Interviewer: The target is galactoside O-acetyltransferase from Candidatus Peregrinibacteria, possibly just one domain: MPPSGLKSRLYGWSGIQIGKRVHLSPGVYIADGYRSNLVELQDQCVLSPYVVLVPSSHPNTSFLAEKWQVSKRAKITIGRGAWVGAGAVILPGVTVGEGAIIGANAVVRSDVAPYEIAAGVPAKRVGDVRDKPQVQS

The starting design is an 89-residue minibinder: SLSLEEERAYQQSLETQRRMFEEIPAAFPLVSPEVVEAGRRSVERAIAAAEAAPGPEEKERAFNRVREVGADFFILAEALHEEERRRRQ

Folding the sequences together gives this model.
């Protein structure tokens, strides 16, 4: 049985706010533990295969729990028309702005401005969608 | 079939997790080598479990855990790096 792109149809209940025409590819995962009211996916945003949204994190390995009590829980918002590249990881509290593009496999720890292009680990601004030269497609 | 394409994407995602993990120490260089090694072992254990998972449902859960462990380590590494950076100011 394949990793499912069908999970998007189940995320419309109990607190995940999913707008119209949101595209959720196979393998998209929300690491929310007990609470699912920490994610908003606005209209027309696209989550490519194996994107992970981590609105809550509580390290549960013995070495992490023993020495450092580091946990984070904060809402993630994927803005209208934003495109999140395959395998990207969106960390707690991040807003990906309207029309922004997140590069494949990026790890996004801070907000991405509208129409910004961000890539890398940790993700950094690499451009703006509106500044790209027009090319014949 | 879709399952063949999904299997390739899954395997590529595992390899990407290994590469991302190896990039974390470069991103957060003030984290001690002991912490980095513990994180590496945790991520590798999670990957091994995903590679050994016997069926599609177990494999999906194991891969979700790989991504959780990776994210947890990234969050820890960033916190420790920032704390050390502030201490040195």
């Amino acid at each position: 049985m394949p990793p499912s792109g069908l999970k998007s149809r189940l995320y419309g209940w109990s607190g995940i706010q999913i707008g119209k025409r949101v595209h959720l590819s196979p393998g998209v995962y929300i690491a929310d533990g007990y609470r699912s009211n920490l994610v908003e996916l606005q209209d027309q945003c696209v989550l490519s295969p194996y994107v992970v949204l981590v609105p809550s994190s509580h390290p549960n390995t013995s070495f992490l729990a023993e020495k450092w009590q580091v946990s984070k829980r904060a809402k993630i918002t994927i803005g209208r028309g934003a495109w999140v590249g395959a395998g990207a990881v969106i960390l707690p509290g991040v807003t990906v702005g309207e029309g922004a593009i997140i590069g494949a496999n990026a790890v996004v720890r801070s907000d991405v401005a509208p129409y910004e292009i961000a890539a890398g680990v940790p993700a950094k601004r690499v451009g703006d969608v509106r500044d790209k030269p027009q090319v014949q497609s | 079939s879709l399952s063949l394409e999904e299997e390739r994407a899954y395997q590529q995602s595992l390899e990407t997790q290994r590469r991302m993990f190896e990039e974390i120490p470069a991103a957060f260089p003030l984290v001690s080598p002991e912490v980095v090694e513990a994180g590496r072992r945790s991520v590798e254990r999670a990957i091994a479990a995903a590679e050994a998972a016997p069926g599609p449902e177990e494999k999906e859960r194991a891969f979700n855990r790989v991504r959780e462990v990776g994210a947890d380590f990234f969050i820890l590494a960033e916190a420790l790096h920032e704390e050390e950076r502030r201490r040195r100011q």

Where do they meet?

Designer: Mostly on target loops, which offer aromatic Y29 and Y50, a polar stretch around S57, and nonpolar L91, V107 and V121. The binder's third helix makes most of the contacts. All structures and binding changes here are computed predictions, not measurements.

Interviewer: The first mutant combines F74W and L76M. In helix 3, F74 rests on the target's L91, V107 and V121, and L76 on its L64 and V70. Does it retain, exceed or fall short of the starting binding?

Designer: It falls far short in the prediction. Both keep their partners and W74 adds target P122, but binder E78 stops packing against target R109. The bigger ring may crowd that area, though either swap could be responsible.

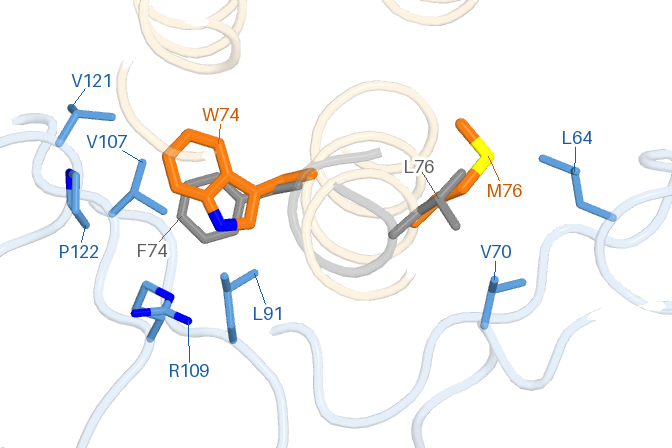
F74W and L76M near target L64, V70, L91 and V107, with old side chains gray, new ones orange and target residues blue. Throughout, dashed lines are the polar contacts of just the one model drawn; the description keeps to bonds found in a majority of the models.

Interviewer: E60, in helix 3, forms a salt bridge with target K7. How does E60Y affect the favourability of binding?

Designer: Predicted favourability drops sharply, and the complex cannot be placed reliably. Neutral tyrosine cannot form that salt bridge, a likely cause.

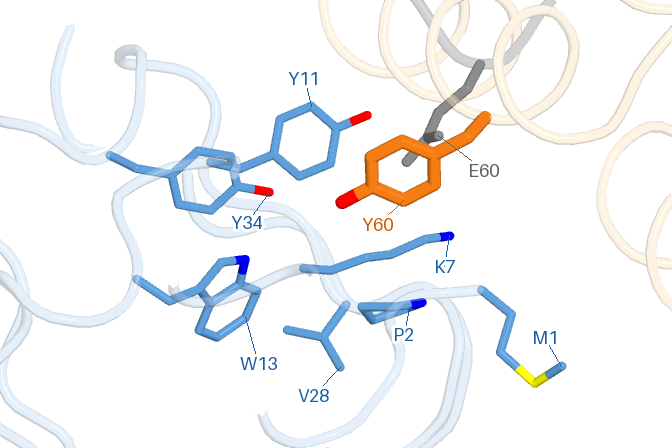
E60Y with target K7, Y11 and W13.

Interviewer: S42, in helix 2, only grazes target T61. Is S42D a help, a hindrance or neither?

Designer: A predicted help, so this becomes the working design. D42 packs against target S62 and hydrogen-bonds to it. A carboxylate reaches farther than serine's hydroxyl, which probably suits this polar edge.

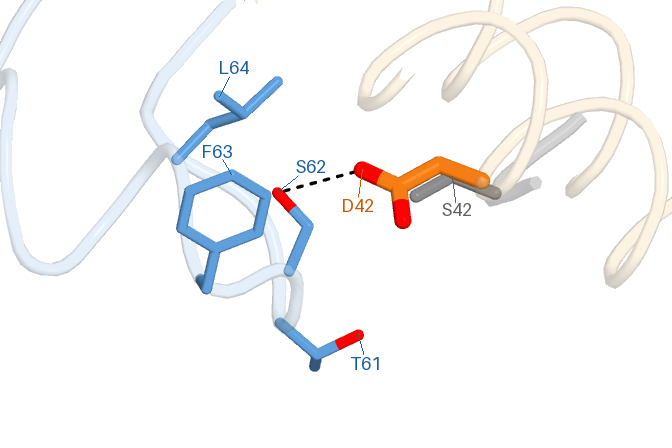
S42D beside target T61, S62 and F63.

Interviewer: E68, in helix 3, hydrogen-bonds to target Y29 and lies against both it and A31. How does E68A compare with the working design?

Designer: Its modelled binding falls far short, with no dependable placement. Alanine offers neither the hydrogen bond nor the reach, so E68 probably serves as an anchor.

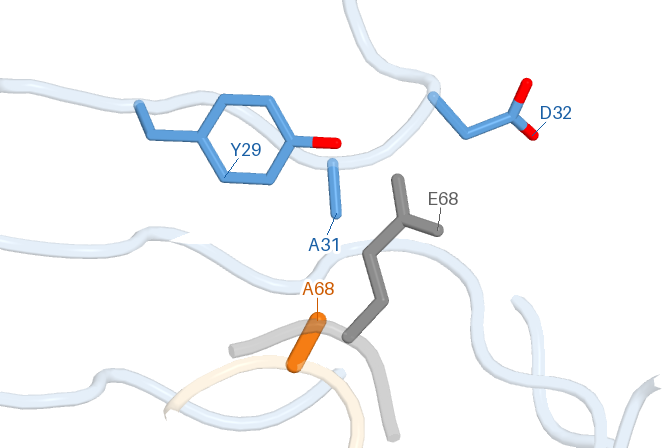
E68A with target Y29, A31 and D32.

Interviewer: L76 now sits against the target's L64, W68 and V70. What does L76F do to binding?

Designer: Computed favourability goes down. F76 touches the same residues, so the contacts don't explain it. Perhaps leucine's shape fits better than a rigid ring.

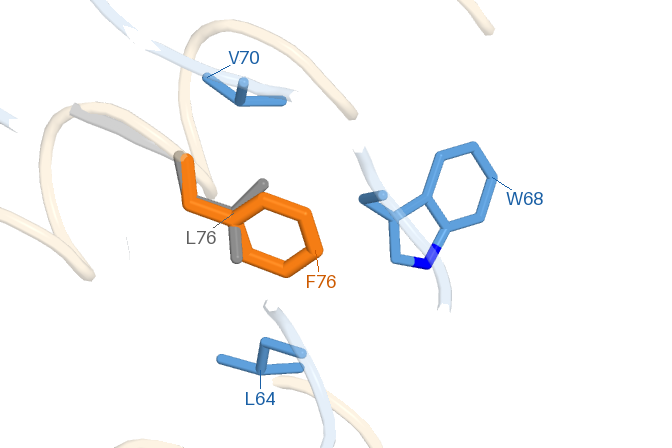
L76F against target L64, W68 and V70.

Interviewer: In helix 3, A71 touches target V54, while F74 contacts target L91, V107, R109 and P122. Your verdict on A71L with F74Q?

Designer: A large predicted hindrance, leaving the binder's position uncertain. Leucine may be too bulky by V54, and glutamine brings a polar amide to a mostly greasy patch. Their effects can't be separated.

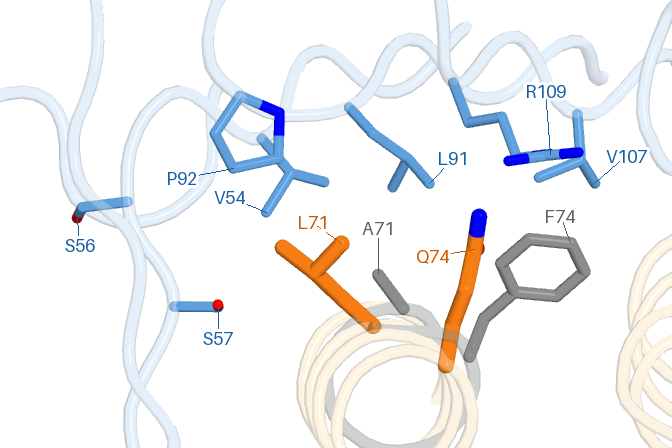
A71L and F74Q, laid onto the earlier design's pose, near target V54, L91 and V107.

Interviewer: In that helix, R67 hydrogen-bonds to the backbone of target G27 and Y50 and lies on V52. L80 touches target W68. Does R67H with L80I retain the binding?

Designer: It is predicted to fall far short. H67 keeps V52 and I80 keeps W68, but those backbone bonds vanish, as does D42's bond to target S62, and other packing shifts. Histidine's shorter reach is a plausible cause, though L80I may contribute.

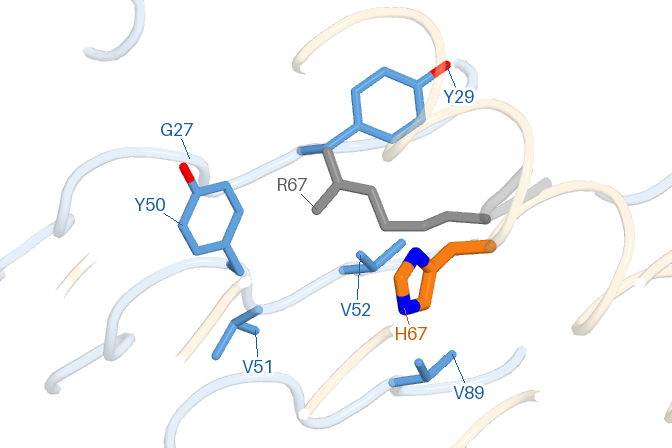
R67H with target G27, Y50 and V52.

Interviewer: M20, in helix 1, brushes target V107 and V121. How does M20R affect favourability?

Designer: It goes up in the model, and R20 joins the working design. It packs on both valines and hydrogen-bonds to target N105 and the backbone of G87. Arginine seems to suit this border, laying its stem on nonpolar surface while its tip finds polar partners.

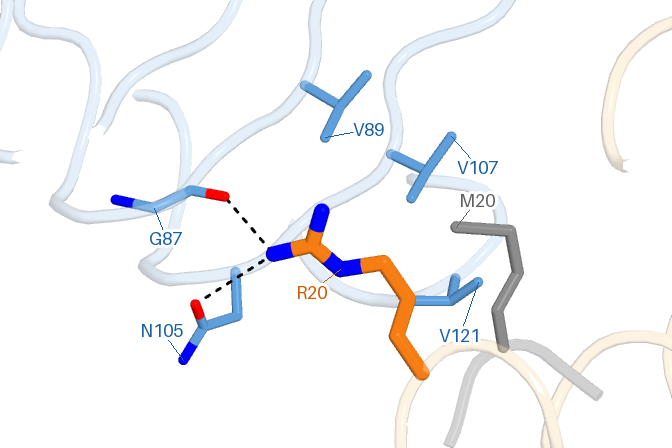
M20R among target G87, N105, V107 and V121.

Interviewer: I24, in helix 1, has no lasting target contact, while F74 lies among target L91, V107, R109, V121 and P122. Do I24Y and F74Y together help or hinder?

Designer: They hinder greatly, by prediction. Y24 reaches target V107 and V121, and binder I75 gains target K72. But Y74 lacks the V121 and P122 contacts, and binder E23 loses V121. The tyrosines may be competing for space.

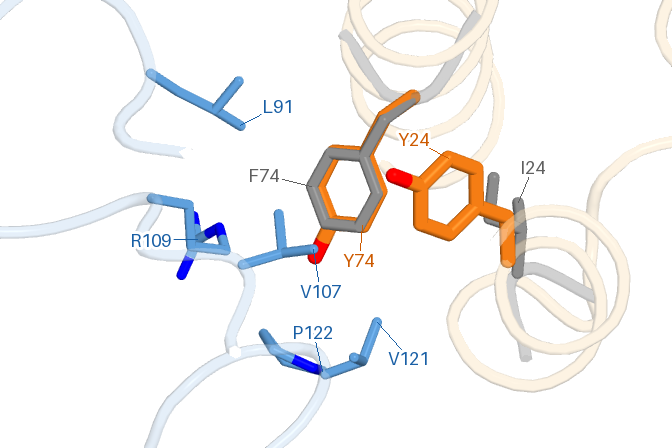
I24Y and F74Y near target V107, V121 and P122.

Interviewer: And F74Y alone, at that same patch: does it match the working design?

Designer: Its computed binding falls far short, and no trustworthy arrangement emerges. So this swap does harm without I24Y. The added hydroxyl may lack room or a hydrogen-bonding partner.

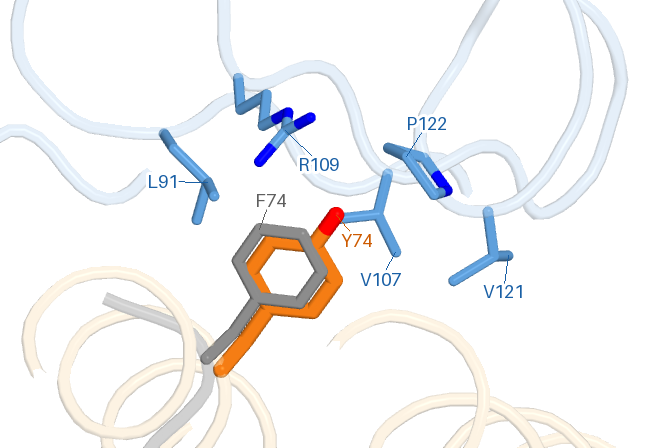
F74Y with target L91, V107, R109, V121 and P122.

Interviewer: Q11, in helix 1, makes no regular contact with the target. What happens to favourability with Q11Y?

Designer: It is essentially unaffected in the prediction, so Q11 stays. Y11 doesn't engage the target either, presumably because it sits outside the interface.

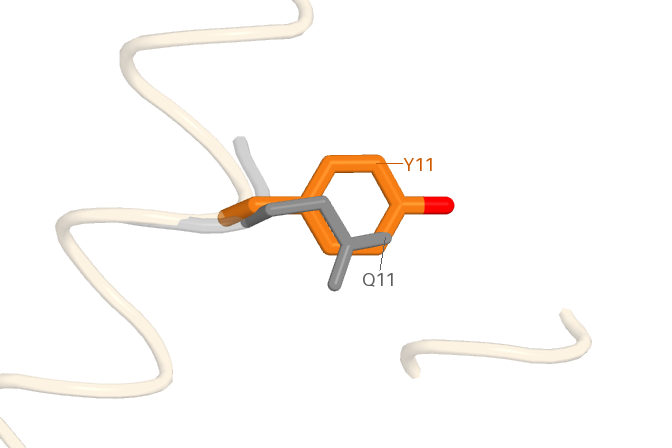
Q11Y, with no target residue close enough to draw.

Interviewer: What is your verdict on F74V, replacing the ring that rests on target L91, V107 and their neighbours?

Designer: A severe modelled hindrance, with the docking left in doubt. Valine is nonpolar but probably too short to span the patch. Every mutant altering F74 fares much worse, suggesting that both size and chemistry matter.

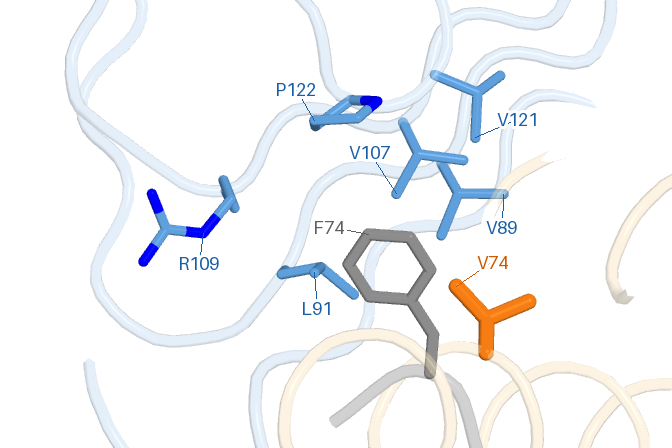
F74V near target V89, L91, V107 and P122.

Interviewer: E23, in helix 1, leans on target V121. Does E23Q retain, exceed or fall short of the current binding?

Designer: It roughly retains the predicted binding, and the working design keeps E23. Q23 still leans on V121, so the charge seems dispensable.

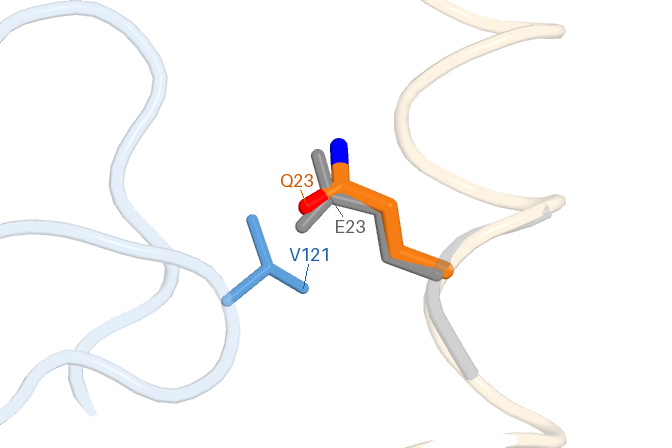
E23Q beside target V121.

Interviewer: How does E23S, at that same V121 contact, affect favourability?

Designer: The computed favourability goes down. S23 hardly reaches the valine. Given the glutamine result, length appears to be what counts here.

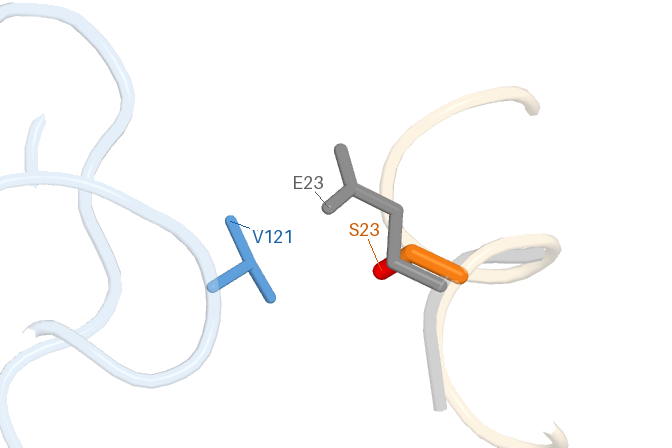
E23S beside target V121.

Interviewer: P25, in helix 1, has no consistent target contact, and D72, in helix 3, now only skims target S57 and H58. Is P25A with D72N a help, a hindrance or neither?

Designer: A predicted help, and both enter the working design. N72 packs against target S57, H58 and N60, hydrogen-bonding to N60 and the H58 backbone. Its amide can donate hydrogen bonds as well as accept them, unlike a carboxylate. A25 remains off the interface but might steady its helix, so neither swap gets sole credit.

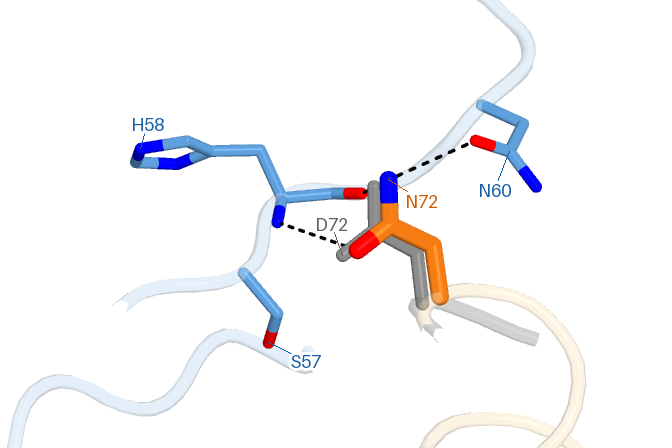
D72N with target S57, H58 and N60.

Interviewer: G39, in helix 2, has no stable target contact, and the binder's F63, in helix 3, lies against target Y50. How does G39A with F63Y measure up?

Designer: It falls short in the model. A39 just grazes target L64, and Y63 stays on Y50. The contacts reveal neither the reason nor which swap is responsible.

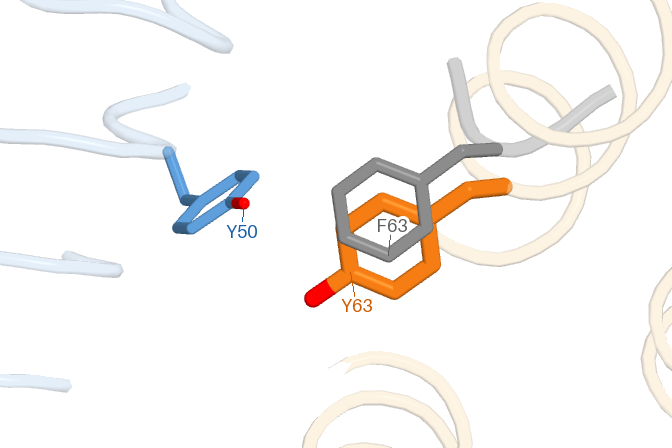
Binder swap F63Y beside target Y50.

Interviewer: A27, in helix 1, lightly touches target V121 and P122. What does A27G do to favourability?

Designer: Predicted favourability goes down steeply. Binder G27 loses those light contacts, which seems too little to explain so large a drop. Glycine's flexibility may also loosen the helix.

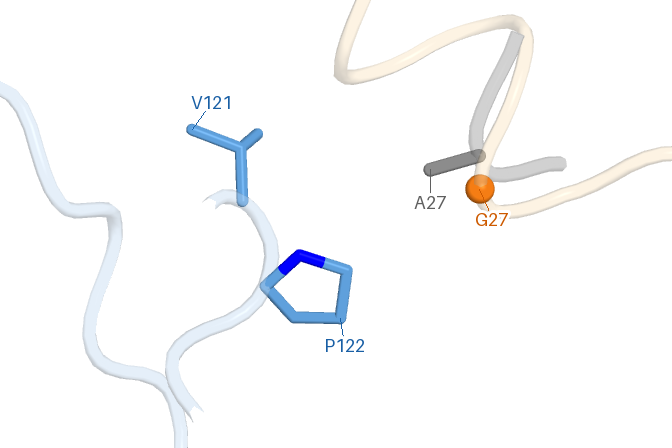
A27G near target V121 and P122.

Interviewer: Which design comes out best overall?

Designer: The one carrying M20R, P25A, S42D and D72N: SLSLEEERAYQQSLETQRRRFEEIAAAFPLVSPEVVEAGRRDVERAIAAAEAAPGPEEKERAFNRVREVGANFFILAEALHEEERRRRQ

Its predicted binding is far better than the start's, and its interface is modelled with confidence. Some details shift along the way: D42 now packs against target N60 instead of bonding to S62.

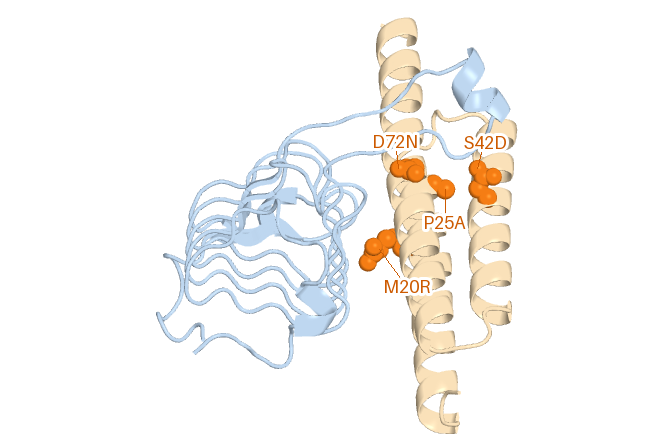
The final complex, with the target pale blue, the binder pale orange and side chains that differ from the start as orange spheres.

Interviewer: So what does this target want from a binder?

Designer: The predictions favour a third helix that combines close-fitting nonpolar side chains with polar anchors. They prefer phenylalanine at 74, on target L91, V107 and P122, and leucine at 76, against target L64, W68 and V70. They favour glutamate at 68 for target Y29, and at 60, which starts out paired with target K7. Arginine at 67 and asparagine at 72 both bond to the target's backbone, though their evidence comes from paired swaps.

On the other helices, they favour arginine at 20 for target G87 and N105, aspartate at 42 by the polar loop, a side chain at 23 long enough to reach target V121, and alanine over glycine at 27. They argue against replacing F74, putting a ring at 76, or stripping the anchors of their polar tips.